An arginine in a loop of cellulose synthase operon protein D, from Enterobacteriaceae, is the landmark of this site, where both chains of an antibody Fv meet the target. All structures and changes in binding described here are computed by a model that judges predicted interfaces; none is measured.

Target sequence: MNDAQLLKYFQSQQTQPGWFSLLHIMIESMVANAGEEESRQFLVQMGDTLAGRFPLPVARTVGELETQINGRLAIFNWGYIDIEASETAMLIRHMALPVPGEEAQQASWNNAFSAVLEGVYARWIRDQGGKPHVSLWRESSPSTTVVHFRYQISR

Starting Fv: VH: QVQLVQSGAEVKKPGASVKVSCKASGYTFTDRNMHWVRQAPGQGLEWIGYIDRDDGKAYYNQKFKNRVTMTRDTSTSTAYMELSRLRSEDTAVYYCAREGSTLFPGVGDLDIWGQGTTLTVSS VL: DIQMTQSPSSLSASVGDRVTITCKASQSITSGSYKRLNWYQQKPGKAPKLLIYAASYLESGVPSRFSGSGSGTDFTLTISPVQAEDFATYYCQQIYSKPLTFGAGTKLELK

A model of the two together, with the target as the first chain:
Amino acid sequence: MNDAQLLKYFQSQQTQPGWFSLLHIMIESMVANAGEEESRQFLVQMGDTLAGRFPLPVARTVGELETQINGRLAIFNWGYIDIEASETAMLIRHMALPVPGEEAQQASWNNAFSAVLEGVYARWIRDQGGKPHVSLWRESSPSTTVVHFRYQISR
Amino acid sequence: QVQLVQSGAEVKKPGASVKVSCKASGYTFTDRNMHWVRQAPGQGLEWIGYIDRDDGKAYYNQKFKNRVTMTRDTSTSTAYMELSRLRSEDTAVYYCAREGSTLFPGVGDLDIWGQGTTLTVSS
Amino acid sequence: DIQMTQSPSSLSASVGDRVTITCKASQSITSGSYKRLNWYQQKPGKAPKLLIYAASYLESGVPSRFSGSGSGTDFTLTISPVQAEDFATYYCQQIYSKPLTFGAGTKLELK
């Protein structure tokens, strides 16, 4: 058995055919009608709203926050994260993201889903006591299934 | 075994100053804010202020402005509180207490307390 | 400054009783889902001990007979059933804004 075959099998479990396809079409239509930047802002707002509906328990350590975020992501079947923290920042590495099977669609999906996750993480962190004026943003996407976000706590 | 061990009881006259120490052990001293709280005989708890874990700056309850100074020595894992121009109403037990959260500073839940330092101010 | 009003100031109970202590803030101390209210227990001659943080979360090592609830301005500590070691003074504390403030305390006495 090879790891690539196992990876494809588990990826297919994340992307329920009807709902995932519909969501992808909705996002494509949004971008086509409103453009990428306006769509991104709206997707961030949708993420904020989603996080408000699924609040995290209070965390007192980075390890507790990581555990609680992973609990919610497991319910969503949206992969998992780790958090690397310094005195001035947190780096959130999100792994095993759901992605479309069609390779040509993966970059646009990654951009859109990353915007949703920016909203989700910004809201969850703010609700935990993070300052409302501190930014969270997508820092990089090392692969189609991995996205890194940065939260900078000194501004 | 996380511990905060404070200096011993003090007896002072009005107008004097006192400096109370609080030595931390069992954790990384600079990971958590340190607070000071006092309790007059038969009374409730009163927050005095804290030292920020990141930059070592102190933030004080305005009630004590210009009379309190909080410092720390990271090399000995020791926090200090100095109260000047003492009055009889400063007679109290003084506690150091650390914040329970390392995630966002200034949360203020106080999970570990020192044993207290009794200050008596009498003429 | 946020004032914290505890009631009652004292109460008597027997071992086995259910006891409820209330704490009211002069303004909302909830930020999103974070309820910025703590409960402490203090026995005579001892430092306070953290029981509950964020209104309802038990500190490590605290027995499950202690519970907390509430939101906004109104918060409750419940002890059920009361044990012999629970006779003490209880304080609420808000951590929403500086200065941090405590309630005046509730003394739980053996009946």
């Amino acid at each position: 058995m090879n790891d690539a075959q196992l990876l494809k099998y588990f990826q297919s479990q994340q992307t329920q055919p009807g709902w995932f396809s519909l969501l992808h079409i909705m996002i494509e239509s949004m971008v086509a009608n409103a453009g990428e930047e306006e769509s991104r802002q709206f997707l961030v707002q949708m993420g904020d709203t989603l996080a408000g509906r699924f609040p995290l328990p209070v965390a007192r350590t980075v390890g507790e926050l990581e555990t609680q975020i992973n609990g919610r992501l497991a319910i969503f079947n949206w992969g998992y994260i780790d958090i690397e923290a310094s005195e001035t920042a947190m780096l959130i590495r999100h792994m095993a993201l759901p992605v479309p099977g069609e390779e040509a669609q993966q970059a646009s999906w990654n951009n859109a889903f990353s915007a949703v996750l920016e909203g989700v993480y910004a809201r969850w962190i703010r609700d935990q006591g993070g300052k409302p004026h501190v930014s969270l943003w997508r820092e990089s996407s090392p692969s189609t299934t991995v996205v890194h976000f940065r939260y900078q706590i000194s501004r | 075994q996380v511990q905060l061990v404070q200096s011993g009881a003090e007896v002072k006259k009005p107008g004097a100053s006192v400096k109370v120490s609080c030595k931390a052990s069992g954790y990384t001293f600079t990971d958590r804010n340190m607070h000071w709280v006092r309790q007059a005989p038969g009374q409730g708890l009163e927050w005095i202020g804290y030292i920020d874990r990141d930059d070592g700056k102190a933030y004080y309850n305005q009630k004590f402005k210009n009379r309190v100074t909080m410092t720390r020595d990271t090399s000995t894992s020791t926090a200090y509180m100095e109260l000047s121009r003492l009055r009889s109403e400063d007679t109290a037990v003084y506690y150091c207490a650390r914040e329970g959260s390392t995630l966002f500073p200034g949360v203020g839940d106080l999970d570990i307390w020192g044993q207290g330092t009794t200050l008596t101010v009498s003429s | 400054d946020i004032q914290m009003t505890q009631s009652p100031s004292s109460l008597s109970a027997s071992v086995g009783d259910r006891v409820t202590i209330t704490c009211k803030a002069s303004q909302s101390i909830t930020s999103g889902s974070y309820k910025r209210l703590n409960w402490y227990q203090q026995k005579p001659g001892k430092a306070p001990k953290l029981l509950i943080y964020a209104a309802s979360y038990l500190e490590s090592g605290v027995p499950s007979r202690f519970s907390g609830s509430g939101s906004g301005t109104d918060f409750t500590l419940t002890i059920s059933p009361v044990q012999a070691e629970d006779f003490a003074t209880y304080y609420c504390q808000q951590i929403y804004s500086k200065p941090l403030t405590f309630g005046a305390g509730t003394k739980l006495e053996l009946k």

Binder residues carry H: for the heavy chain or L: for the light, and target residues have no prefix. Numbering is sequential along each chain.

At the start, that arginine, Arg60, forms salt bridges with H:Asp109 and L:Glu59, while its backbone hydrogen-bonds to H:Ser101, H:Thr102 and H:Leu103. H:Phe104 sits among Met90, Ile125, Gln128, Gly129, Gly130 and Tyr151. Each step tests a replacement against the baseline, the best design so far.

## Step 1: L:R36F

Is L:R36F favourable or unfavourable for binding? It is predicted to be strongly favourable, and becomes the baseline.

In CDR-L1, L:Arg36 only grazes Gly129, whereas phenylalanine rests against it. Glycine leaves its backbone exposed, which may suit a flat ring better than a flexible, charged chain. Elsewhere, H:Pro105 gains contact with Ile153, and H:Asp54 meets Glu87 despite their like charges, so the benefit may extend beyond the ring.

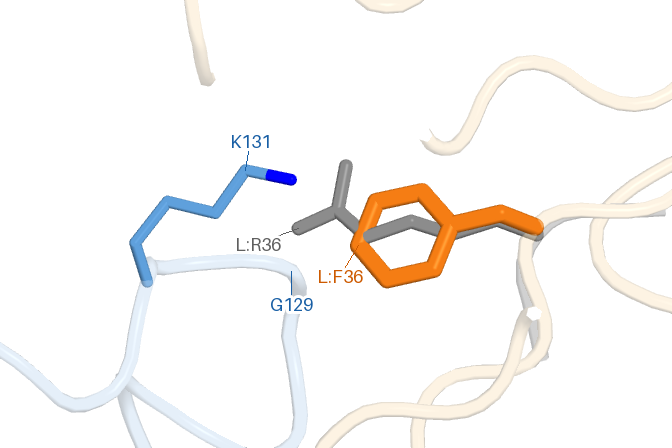
L:R36F beside Gly129 and Lys131, with the old binder laid onto the new pose, the old side chain gray, the new one orange and target residues blue. The close-ups each come from a single predicted structure, whose polar contacts are dashed; the description keeps to bonds found in a majority of the models.

## Step 2: H:L103M

Is binding lost with H:L103M? Yes, predicted binding declines, and the baseline keeps leucine.

H:Leu103 of CDR-H3 nestles among Ala59, Thr61, Val62 and Leu65, with a backbone-to-backbone hydrogen bond to Arg60. Methionine keeps those neighbours and reaches Met90, but the bond disappears, as do a hydrogen bond from H:Thr102 to Arg60 and the contact of L:Tyr34 with Asp127. The longer chain may nudge the loop out of register.

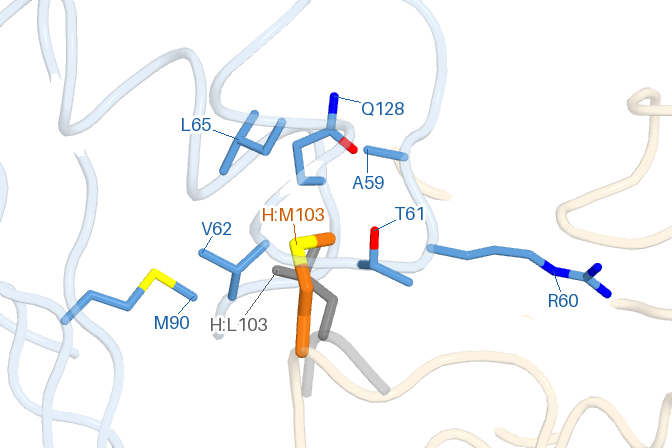
H:L103M among Ala59, Arg60, Thr61, Val62, Leu65 and Met90.

## Step 3: H:G100E

Does the Fv bind the target better with H:G100E? No, it is predicted to bind far worse, so glycine stays.

H:Gly100, in CDR-H3, lightly brushes Arg60. Glutamate might seem a natural partner for arginine, but the variant yields no reliable complex, so contacts cannot explain the result. The loop may need glycine's small size or backbone freedom.

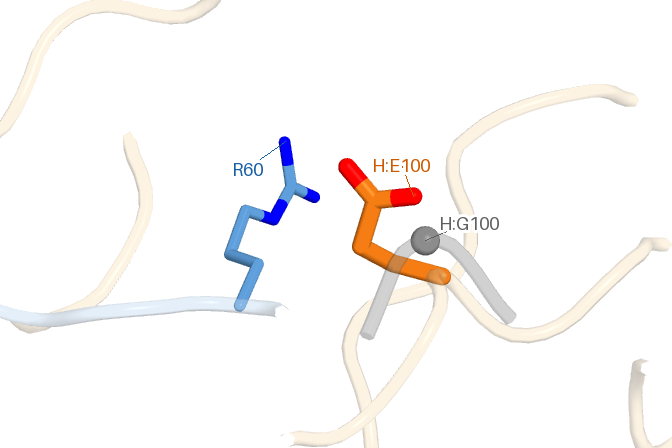
H:G100E near Arg60, with the variant laid onto the earlier design's pose.

## Step 4: H:D52N

Does H:D52N help or hinder binding? Neither; it looks neutral in the model, and the baseline is unchanged.

H:Asp52 of CDR-H2 forms a salt bridge with Arg155. Asparagine, similar in shape but uncharged, makes no lasting contact with the target. The bridge apparently adds little, perhaps because pairing the charges scarcely repays the cost of shedding their water.

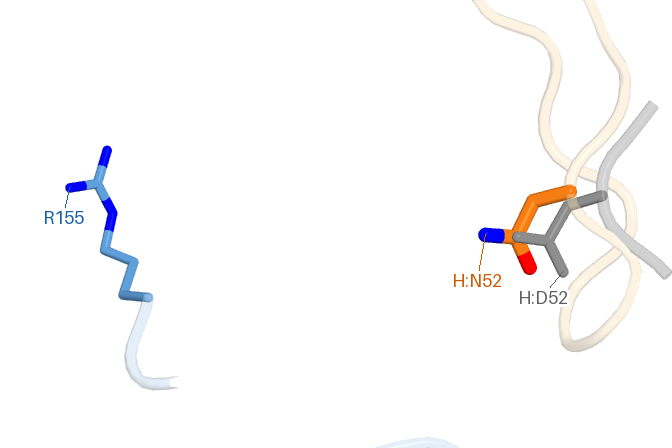
H:D52N shown with Arg155.

## Step 5: L:F36V

Is binding lost with L:F36V? Yes, predicted binding falls sharply, and phenylalanine is retained.

L:Phe36 lies against Gly129, but with valine the model cannot place the Fv with confidence. Since both arginine and valine fare much worse here, the position seems to call for the reach and broad face of a ring, beyond mere length or hydrophobicity.

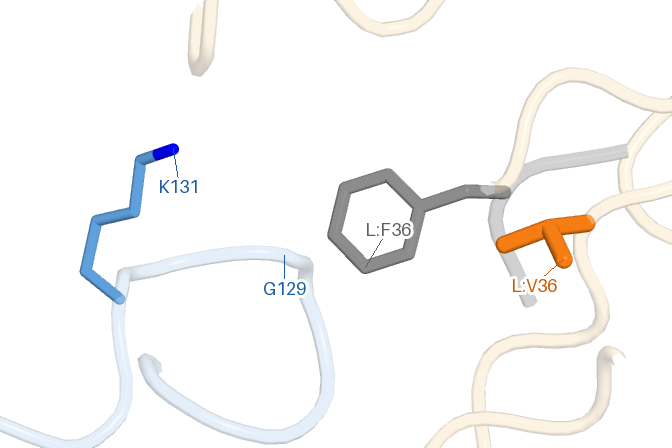
L:F36V beside Gly129 and Lys131.

## Step 6: H:L103N

Does the Fv bind better with H:L103N? No, its computed binding is far worse, and leucine remains.

Asparagine is roughly leucine's size, but would bring a polar amide into the largely nonpolar patch around Ala59, Val62 and Leu65. Burying that group without partners is a plausible cost, although no dependable structure emerges to confirm it.

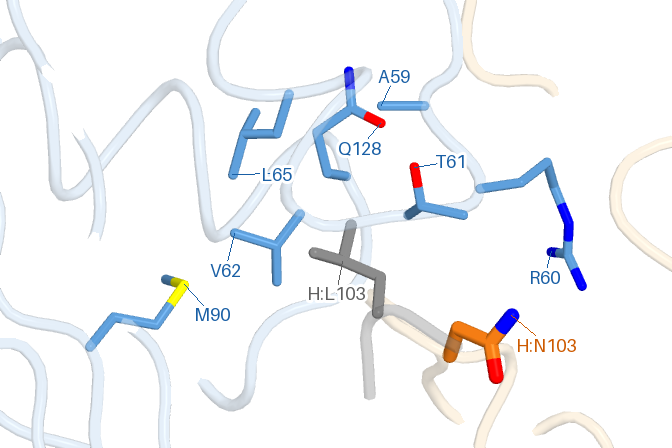
H:L103N with Ala59, Arg60, Thr61, Val62 and Leu65.

## Step 7: L:Y53N

Is L:Y53N favourable or unfavourable for binding? It is predicted to be highly unfavourable, and is dropped.

Although L:Tyr53 belongs to the framework, it leans on Arg60, and aromatic rings are good partners for arginine's flat, charged end. Asparagine is probably too short to offer that support. The variant's placement is too uncertain to reveal new contacts.

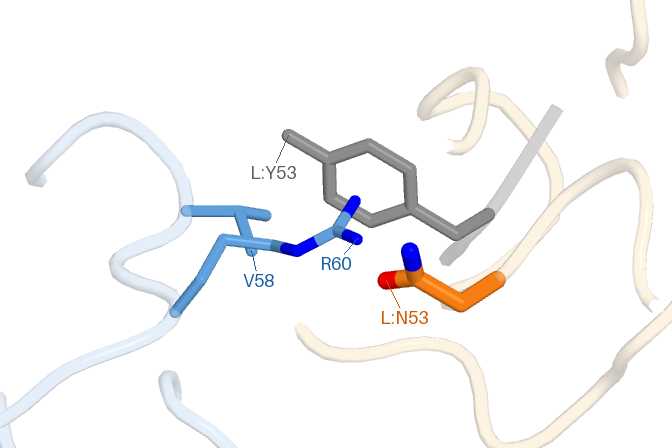
L:Y53N next to Val58 and Arg60.

## Step 8: L:Y53E

Is binding lost with L:Y53E? Yes, modelled binding drops steeply, so tyrosine stays.

Glutamate could in principle pair with Arg60, yet again no trustworthy complex results. Arg60 already has acidic partners in H:Asp109 and L:Glu59. Together with the asparagine result, this suggests that tyrosine supplies a packing surface that smaller polar groups cannot replace.

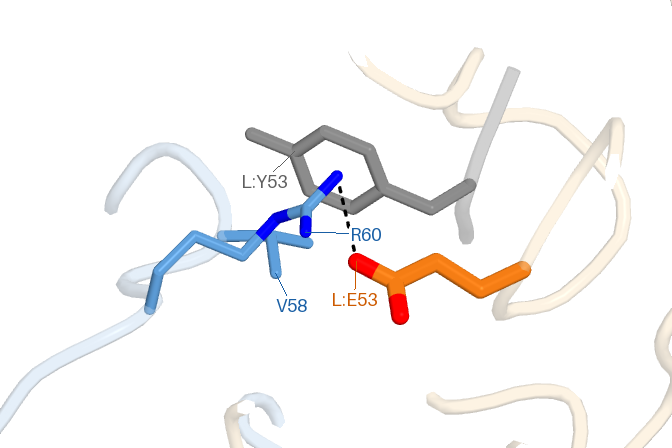
L:Y53E next to Val58 and Arg60.

## Step 9: L:S31Y

Does the Fv bind better with L:S31Y? Yes, it is predicted to bind better, and the replacement joins L:R36F in the baseline.

L:Ser31 of CDR-L1 only skims Arg126, Gly130 and Pro132. Tyrosine settles against them and against Lys131 as well. The added surface probably outweighs the like charges that now draw close: H:Asp52 and H:Asp55 near Glu87, and L:Lys98 near Lys131.

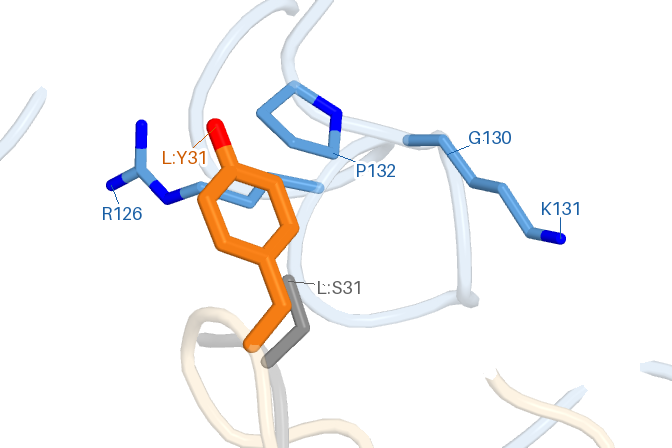
L:S31Y with Arg126, Gly130, Lys131 and Pro132.

## Step 10: L:I95R

Does L:I95R help or hinder binding? It is predicted to hinder it, and isoleucine is kept.

L:Ile95, in CDR-L3, makes glancing contact with Lys131, while arginine finds no stable partner. L:Lys98 is no longer near Lys131, and the H:Asp52 bridge to Arg155 goes, though step 4 suggests that loss costs little. The contacts give no clear cause; a positive charge near Lys131 may be unwelcome.

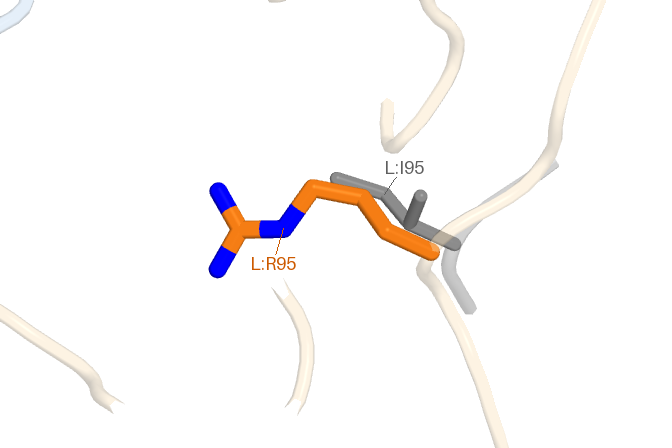
L:I95R, with no target residue near enough to be drawn.

## Step 11: L:G32D

Is binding lost with L:G32D? Yes, the predicted loss is large, and the baseline stands.

L:Gly32 of CDR-L1 sits at the fringe of Arg126 and Asp127. Aspartate presses against Arg126 and forms a salt bridge with it, but also approaches the negative Asp127, and neighbouring L:Ser33 loses its backbone hydrogen bond to that residue. Repulsion and a disturbed loop probably cost more than the bridge earns.

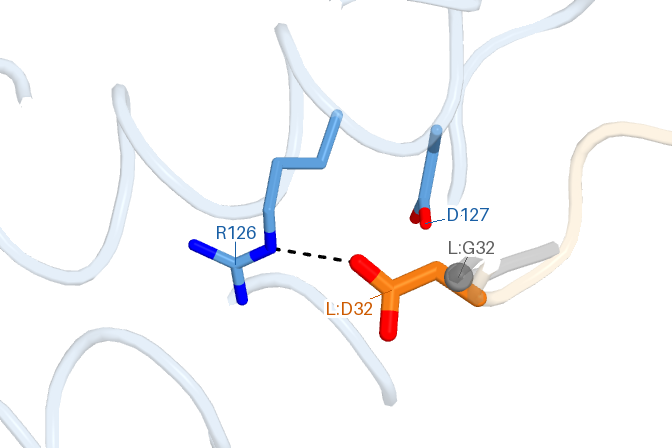
L:G32D beside Arg126 and Asp127.

## Step 12: H:L103M

Does the Fv bind better with H:L103M now that L:Tyr31 is present? No, predicted binding is about the same, and leucine stays.

In this baseline leucine already reaches Met90. Methionine trades that contact for Gln128 and again loses the backbone bond to Arg60, along with a bond from H:Thr102. This time H:Arg53 gains a salt bridge with Glu87, and H:Asp55 no longer crowds that acid, which may compensate. Methionine shows no advantage in either setting.

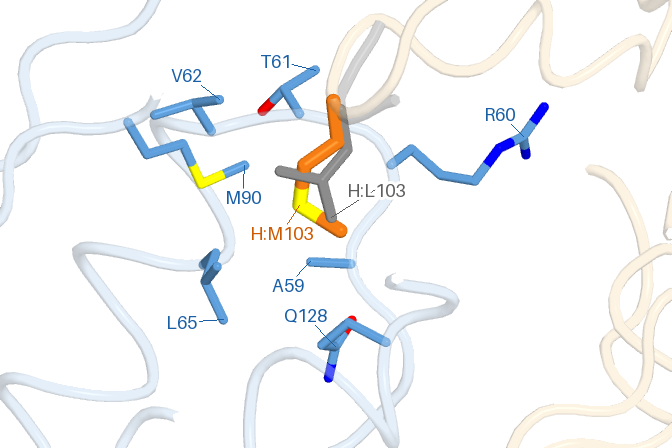
H:L103M among Arg60, Val62, Leu65, Met90 and Gln128.

## Step 13: L:Y31L

Is L:Y31L favourable or unfavourable for binding? The prediction is unfavourable, so tyrosine is retained.

Where L:Tyr31 covers Arg126, Gly130, Lys131 and Pro132, leucine loses Pro132 and merely brushes the rest. A new contact between L:Tyr57 and Pro57 does not make up the difference. As with serine, the side chain seems to lack the breadth to span this surface.

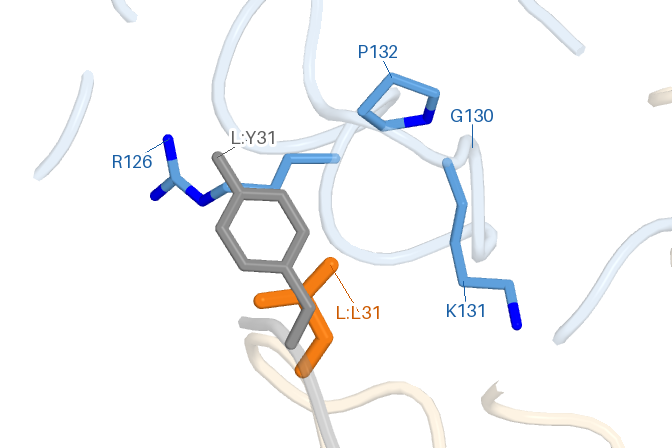
L:Y31L with Arg126, Gly130, Lys131 and Pro132.

## Step 14: L:S33H

Is binding lost with L:S33H? Yes, computed binding weakens, and serine remains.

L:Ser33 of CDR-L1 lies against Asp127, hydrogen-bonding to it through both side chain and backbone. Histidine preserves these interactions and adds a hydrogen bond to Arg123, while like-charge pairs elsewhere separate. The contacts therefore do not explain the decline, and an extra hydrogen bond is evidently no guarantee of improvement.

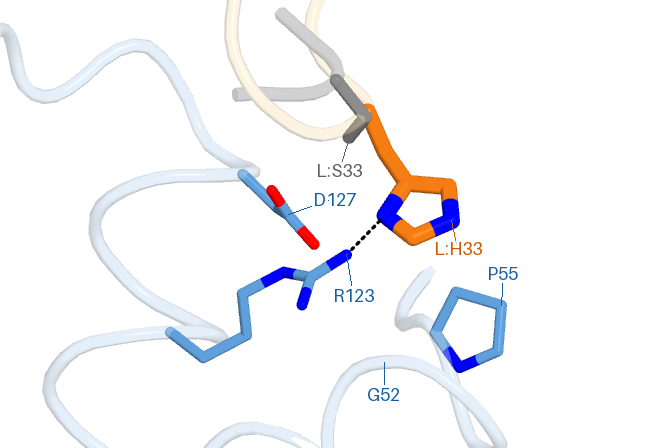
L:S33H with Gly52, Pro55, Arg123 and Asp127.

## Step 15: H:G106D

Does the Fv bind better with H:G106D? Yes, predicted binding improves, and the replacement enters the baseline.

H:Gly106 of CDR-H3 has no consistent contact with the target, and aspartate only just reaches Lys131, without a salt bridge. Meanwhile L:Ile95 gains a backbone hydrogen bond to Lys131, and L:Lys98 no longer sits close to that lysine. The benefit may be indirect, with the negative charge helping Lys131 settle against CDR-L3.

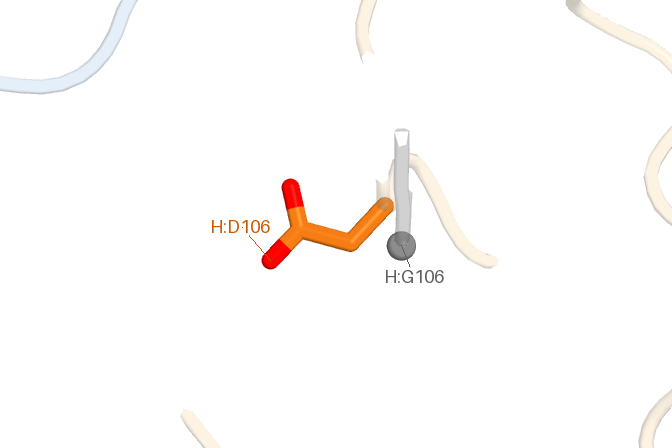
H:G106D, with no target residue near enough to be drawn.

## Step 16: H:P105N

Does H:P105N help or hinder binding? Neither; the model finds it about neutral, and proline is kept.

H:Pro105 of CDR-H3 rests on Ile153. Asparagine gives up that contact for a faint one with Glu87. Neither proline's rigidity nor its contact with Ile153 appears essential.

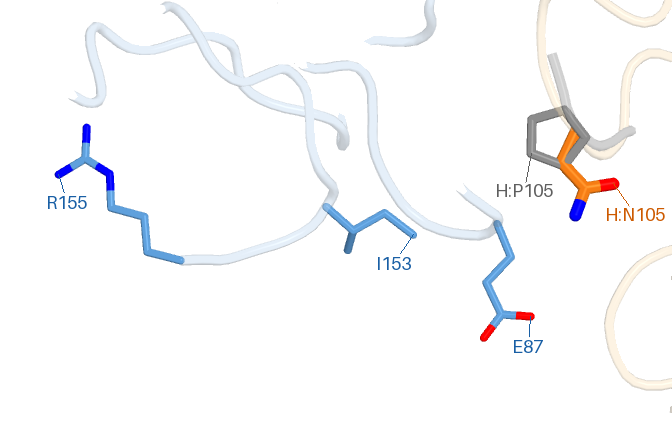
H:P105N with Glu87, Ile153 and Arg155.

## The resulting design

The best design carries L:R36F, L:S31Y and H:G106D. It is predicted to bind far better than the starting Fv, and its interface is modelled with confidence.

Final Fv: VH: QVQLVQSGAEVKKPGASVKVSCKASGYTFTDRNMHWVRQAPGQGLEWIGYIDRDDGKAYYNQKFKNRVTMTRDTSTSTAYMELSRLRSEDTAVYYCAREGSTLFPDVGDLDIWGQGTTLTVSS VL: DIQMTQSPSSLSASVGDRVTITCKASQSITYGSYKFLNWYQQKPGKAPKLLIYAASYLESGVPSRFSGSGSGTDFTLTISPVQAEDFATYYCQQIYSKPLTFGAGTKLELK

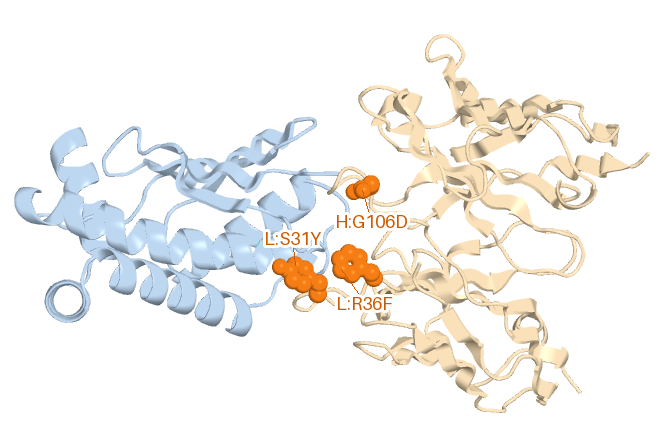
The whole final complex, with the target pale blue, the binder pale orange and the side chains from L:R36F, L:S31Y and H:G106D as orange spheres.

## What this target wants

Around Arg60, the predictions favour an aromatic ring at L:Tyr53, glycine at H:Gly100 and a nonpolar side chain at H:Leu103, where methionine at best matches leucine. The salt bridges from H:Asp109 and L:Glu59, the CDR-H3 hydrogen bonds to the Arg60 backbone, and the packing of H:Phe104, L:Tyr34 and L:Tyr57 appear in both the starting and final models, though their worth is not tested separately.

Along the stretch from Arg126 to Pro132, the predictions favour broad rings at L:Tyr31 and L:Phe36, small residues at L:Gly32 and L:Ser33, and an acid at H:Asp106 in the vicinity of Lys131. H:Asp52 and H:Pro105 look more tolerant, as each accepts asparagine.

The predictions argue against shrinking the rings at L:Tyr31, L:Phe36 or L:Tyr53, making H:Leu103 polar, or putting arginine in place of L:Ile95. They also warn against adding an acid simply because a target arginine is near: at H:Gly100, L:Tyr53 and L:Gly32, doing so brings a large loss in predicted binding.